Q: The target is the molybdopterin synthase sulfur carrier subunit from Pirellulaceae.

Target sequence: MKFNVLLFAGLRDAAGSDSIDVELTQPIVAGDLIQAIAVALPQAESLVRHSRLAIDGTYINSDGNVETSSAEFALIPPVSGG

Starting antibody Fv, numbered sequentially along each chain: VH: QVQLQESGPGLVKPSETLSLTCTVSGFSLTSYSGHWVRQAPGKGLEWLGVIFRSGRTSYNTPFTSRLTISVDTSKNQFSLKLSSVTAADTAVYYCARDDELAMDHWGQGTLVTVSS VL: EIVLTQSPDFQSVTPKEKVTITCRASQSIHEELHWYQQKPDQSPKLLIKHASTLESGIPSRFSGSGSGTDFTLTINSLEAEDAATYYCQQAENLPWTFGQGTKLEIK

A: The structures and binding effects discussed here are computed predictions, not experimental measurements.

Q: With H: and L: marking the antibody's heavy and light chains, and target residues unprefixed, what does H:E100R do?

A: Computed binding goes down. H:Glu100 in CDR-H3 rests against the target's Phe8, while the arginine mutant cannot be placed reliably. A long, positively charged side chain may suit this aromatic neighbor poorly.

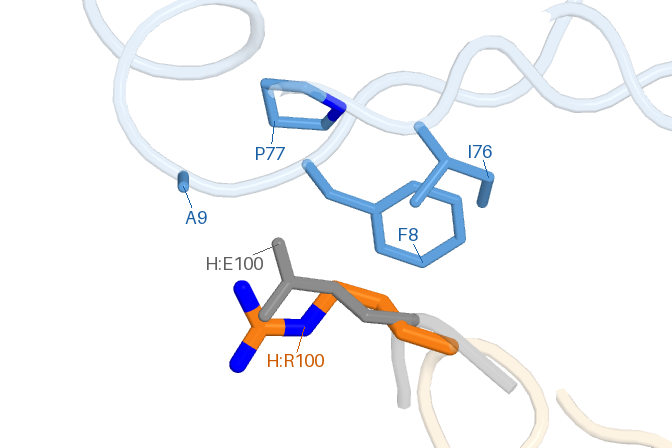
H:E100R near Phe8, Ile76 and Pro77, with the old side chain gray, the new one orange and target residues blue. Each close-up shows one of several predicted models, with close polar atoms joined by dashes; some don't hold up in repeat predictions, and the text doesn't count them.

Q: What about L:L94K?

A: It ranks worse than the parent. L:Leu94 in CDR-L3 lies against Gly57, and with lysine the binding geometry becomes uncertain. Glycine leaves its backbone exposed, and covering that surface is probably easier for leucine than for a charged residue that prefers water.

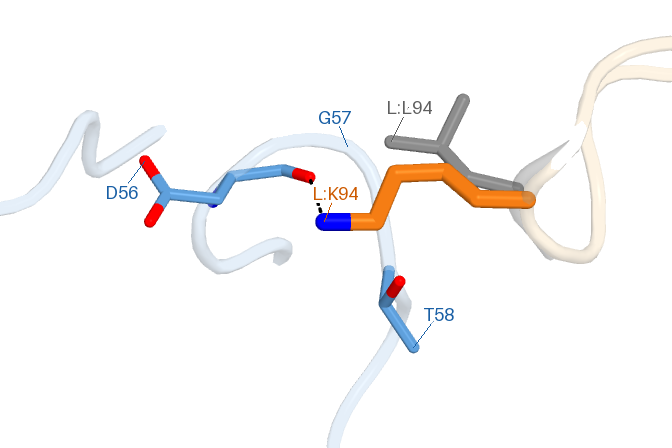
L:L94K beside Asp56, Gly57 and Thr58.

Q: And its neighbor, L:N93S?

A: Predicted affinity is much higher, and this mutant becomes the parent. L:Asn93 only grazes Thr58, whereas serine sits against it. The L:Leu94 backbone also gains a hydrogen bond to Thr58, and H:Arg56 gains one to the Ser70 backbone. The smaller residue seems to let the loop settle closer.

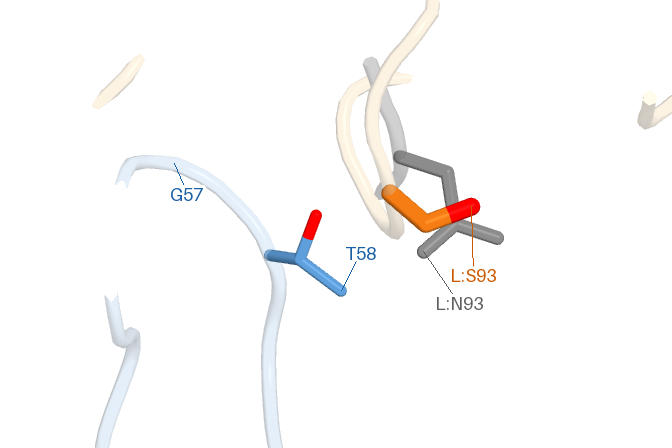
L:N93S with Gly57 and Thr58.

Q: How does H:F52N fare?

A: It is predicted to destabilize the complex. The H:Phe52 ring in CDR-H2 spans Asp56, Gly57 and Glu72, but asparagine reaches only Glu72. It is probably too small to bridge these target loops.

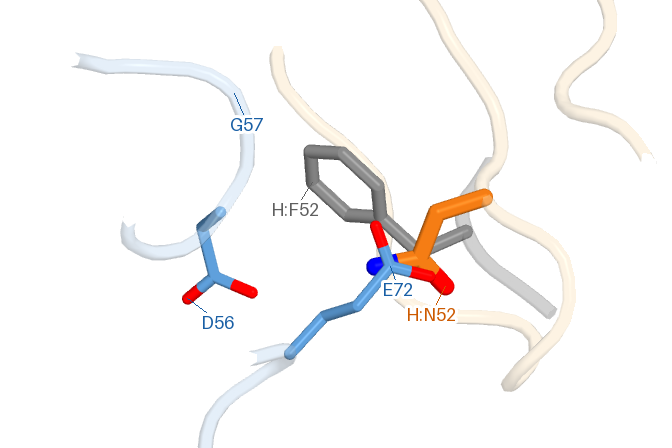
H:F52N facing Asp56, Gly57 and Glu72.

Q: What happens with H:R53K?

A: Predicted affinity is lower. At this CDR-H2 position, both arginine and lysine touch Leu6 on a target strand and make a backbone hydrogen bond to Glu72. The contacts do not explain the difference.

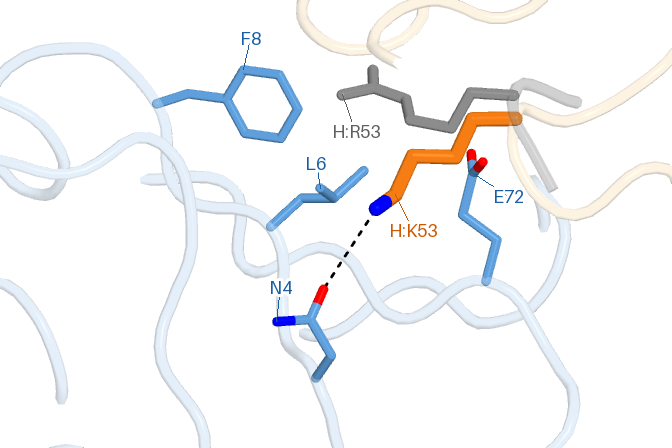
H:R53K among Asn4, Leu6, Phe8 and Glu72.

Q: How does H:E100M compare with the parent?

A: Computed binding goes up sharply, so the substitution joins L:N93S in the parent. Methionine keeps glutamate's contact with Phe8 and adds Pro77. A flexible, uncharged side chain plausibly fits this hydrophobic patch without the cost of stripping water from a carboxylate.

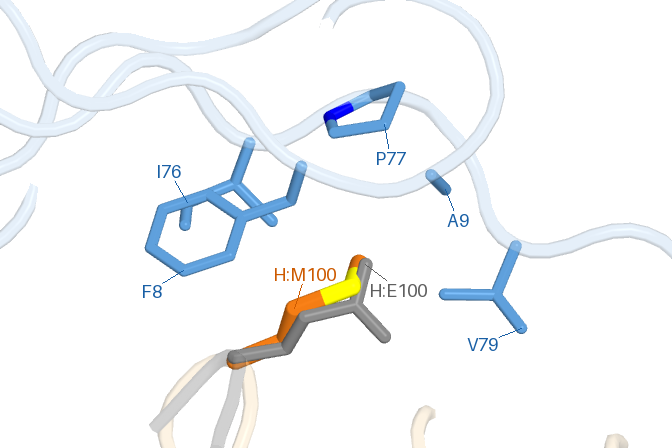
H:E100M near Phe8, Ile76, Pro77 and Val79.

Q: And H:L101R, next along CDR-H3?

A: That mutant ranks far worse. H:Leu101 leans on Tyr59. Arginine keeps that contact, reaches Ile76 and hydrogen-bonds to the Gly57 backbone. Elsewhere, H:Arg53 gains a hydrogen bond to the Asp18 backbone and H:Ser54 one to Glu72, but the H:Arg53 salt bridge with Glu72 and the L:Glu32 hydrogen bond to Tyr59 disappear. The new bonds may not repay placing a charge among hydrophobic groups.

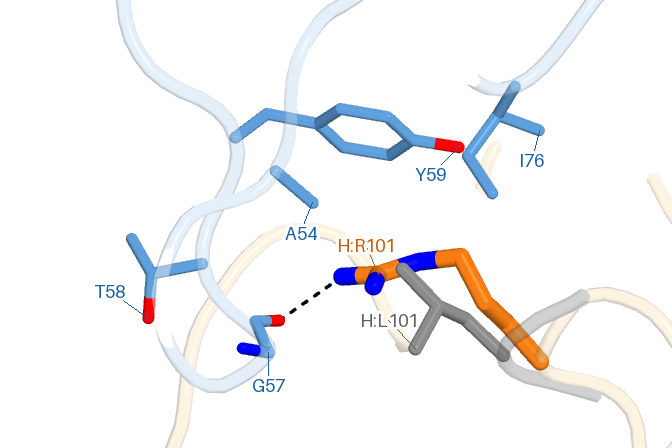
H:L101R with Gly57, Tyr59 and Ile76.

Q: What does L:E32M do?

A: It is predicted to destabilize the complex greatly. L:Glu32 in CDR-L1 lies against Tyr59 and hydrogen-bonds to it, while the mutant has no dependable modelled arrangement. Methionine is a poor hydrogen-bond acceptor, so the tyrosine hydroxyl probably loses a useful partner.

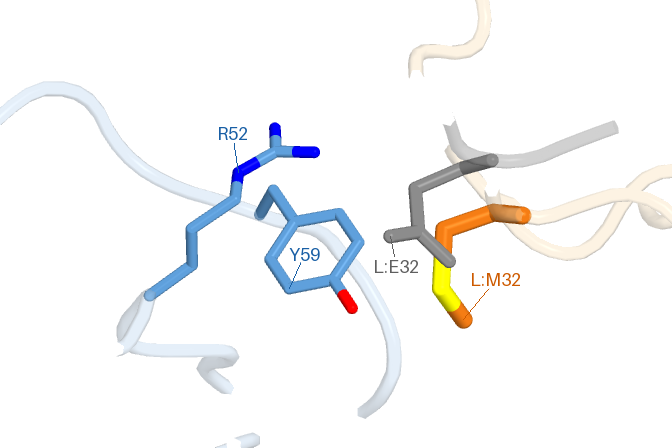
L:E32M beside Arg52 and Tyr59.

Q: How about L:S93L?

A: Computed binding goes down steeply. Serine nestles against Thr58, whereas leucine merely brushes Thr58 and Tyr59. Since serine outranks both asparagine and leucine, this position appears to favor a small side chain.

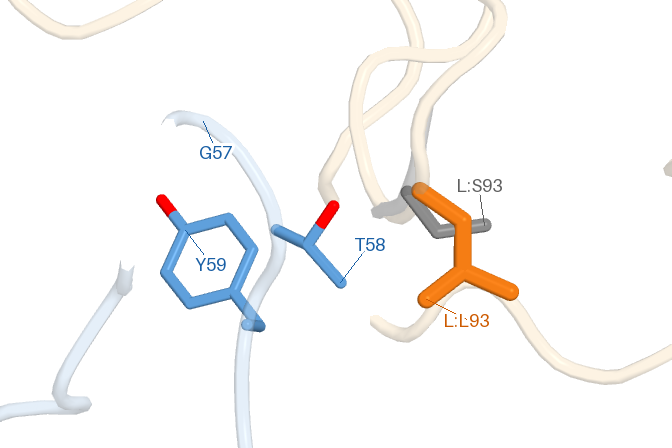
L:S93L alongside Gly57, Thr58 and Tyr59.

Q: What is the effect of H:D99E?

A: Predicted affinity is about the same, and the parent keeps aspartate. H:Asp99 in CDR-H3 has only a glancing contact with Phe8, and glutamate an equally faint one with Arg12. Neither acid seems to contribute much direct contact in this parent.

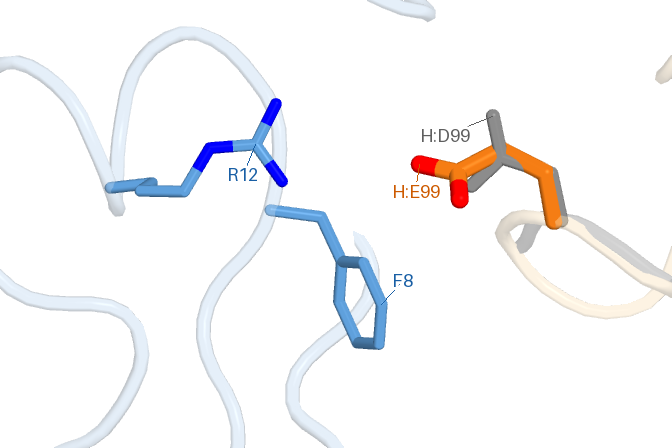
H:D99E near Phe8 and Arg12.

Q: Where does H:F52Y rank?

A: Far worse than the parent. Tyrosine retains phenylalanine's contacts with Asp56 and Glu72 and adds a hydrogen bond to the Asp56 backbone. However, it leaves Gly57, and H:Arg53 loses its salt bridge with Glu72. Accommodating the hydroxyl may pull the ring out of its preferred position.

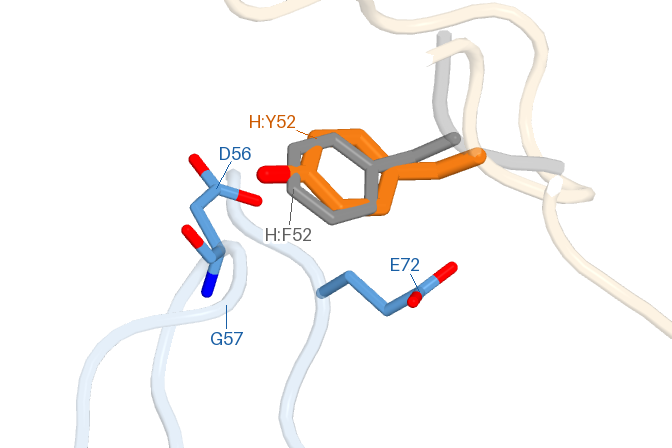
H:F52Y beside Asp56, Gly57 and Glu72.

Q: And L:A91I?

A: Predicted affinity is much lower. L:Ala91 in CDR-L3 lightly touches Gly57 and Tyr59. Isoleucine skims only Tyr59, and the salt bridge between H:Arg53 and Glu72 is lost. The branched side chain adds no close packing and may disturb the surrounding loops.

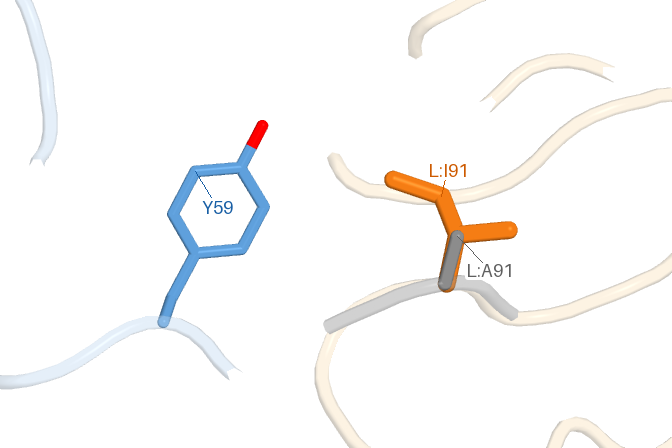
L:A91I next to Tyr59.

Q: What comes of H:F52D?

A: Computed binding goes down a long way. Phenylalanine covers Asp56, Gly57 and Glu72, but the aspartate mutant gives no trustworthy placement. It likely both sacrifices the ring's packing and brings a repelling negative charge near the target's acids.

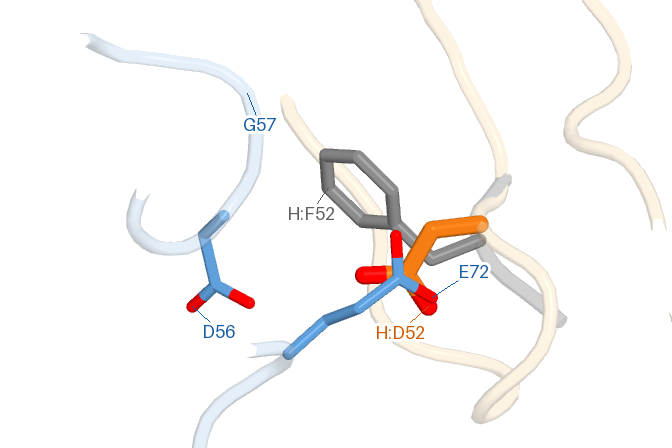
H:F52D laid onto the parent's pose, with Asp56, Gly57 and Glu72.

Q: How does L:L94F do?

A: It ranks much worse. Phenylalanine keeps the Gly57 contact and adds Asp56, but lacks leucine's backbone hydrogen bond to Thr58. H:Leu101 now touches Gly57, while L:His30 loses its hydrogen bond to Arg52. The larger ring may shift the light chain away from its polar partners.

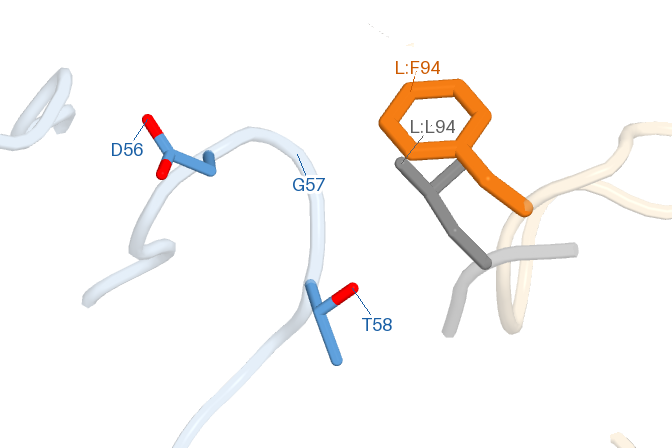
L:L94F with Asp56, Gly57 and Thr58.

Q: What about H:M100W?

A: It is predicted to strongly destabilize the complex. Methionine touches Phe8 and Pro77, and tryptophan extends this to Ala9, Ile76 and Val79. H:Ser33 gains a hydrogen bond to Glu72, and H:Arg53 gains one to Asn4 and a backbone one to Glu72. Lost are the H:Arg53 salt bridge with Glu72, the H:Arg56 bond to the Ser70 backbone, and the bond between the backbones of L:Glu92 and Tyr59. The bulky ring apparently covers more of the patch at the expense of the wider fit.

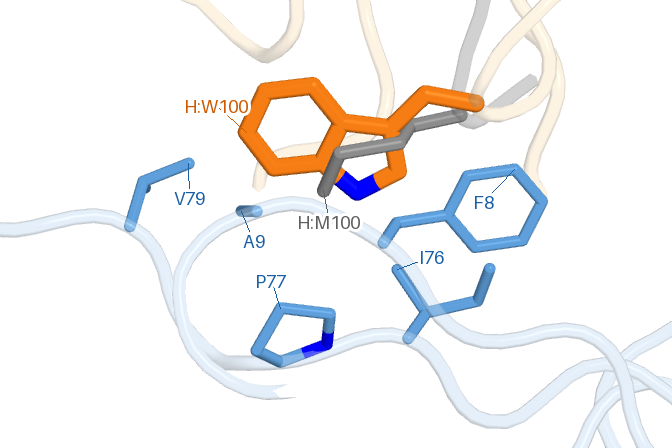
H:M100W among Phe8, Ala9, Ile76, Pro77 and Val79.

Q: What does H:R53L change?

A: Predicted affinity is lower. Leucine still touches Leu6, but a backbone hydrogen bond to Glu72 replaces the salt bridge arginine makes in this parent. H:Ser54 also gains a backbone bond to Glu72, while L:Glu32 loses its bond to Tyr59. Because lysine also falls short, arginine's shape may matter beyond its charge.

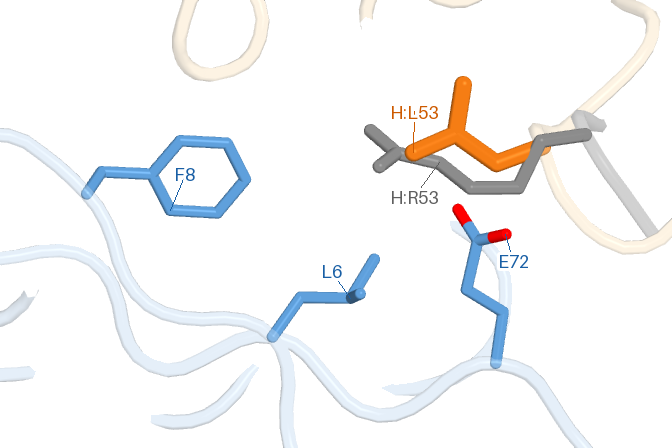
H:R53L near Leu6, Phe8 and Glu72.

Q: And H:L101F?

A: Computed binding goes up, making this mutant the parent. Where leucine rests only on Tyr59, phenylalanine also meets Ala54, Gly57 and Ile76, and H:Met100 now reaches Ile76 too. The H:Arg53 salt bridge with Glu72 and the packing of L:Ser93 against Thr58 are lost. Filling this largely nonpolar site with an uncharged ring appears to outweigh both.

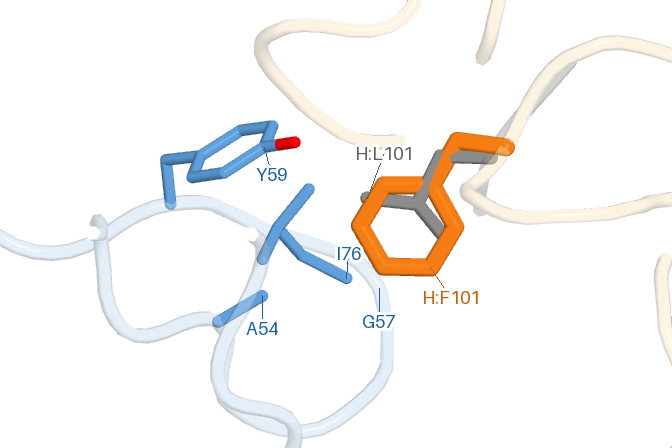
H:L101F with Ala54, Gly57, Tyr59 and Ile76.

Q: Which design ranks best overall?

A: The one carrying L:N93S, H:E100M and H:L101F. It ranks far better than the start, and its interface is predicted with confidence.

Its sequence: VH: QVQLQESGPGLVKPSETLSLTCTVSGFSLTSYSGHWVRQAPGKGLEWLGVIFRSGRTSYNTPFTSRLTISVDTSKNQFSLKLSSVTAADTAVYYCARDDMFAMDHWGQGTLVTVSS VL: EIVLTQSPDFQSVTPKEKVTITCRASQSIHEELHWYQQKPDQSPKLLIKHASTLESGIPSRFSGSGSGTDFTLTINSLEAEDAATYYCQQAESLPWTFGQGTKLEIK

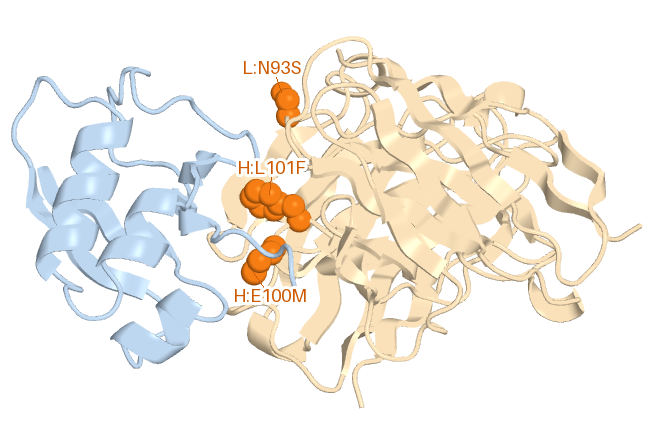
The whole final complex, with the target pale blue, the antibody pale orange and side chains that differ from the start as orange spheres.

Q: What does this target want from a binder?

A: The predictions favor a fitted hydrophobic center: flexible H:Met100 against Phe8, Ile76 and Pro77, and aromatic H:Phe101 against Ala54, Gly57, Tyr59 and Ile76. Along the loop from Asp56 to Tyr59, they favor the plain ring of H:Phe52, small residues like L:Ala91 and L:Ser93, and aliphatic L:Leu94 with its backbone bonded to Thr58.

Around that center, they prefer a hydrogen-bond acceptor, L:Glu32, for Tyr59, and H:Arg53 beside Leu6, although its salt bridge can be given up. The modelled interface also pairs H:Arg56 with Asp56, L:His30 and L:Glu92 with Arg52, and L:His50 with Val79, but no substitution tests those positions.

The predictions disfavor charge in place of H:Phe52, H:Met100, H:Phe101 or L:Leu94, and a smaller polar residue or an added hydroxyl at H:Phe52. They also disfavor extra bulk at L:Ala91, L:Ser93, L:Leu94 or H:Met100, even when it touches more of the target.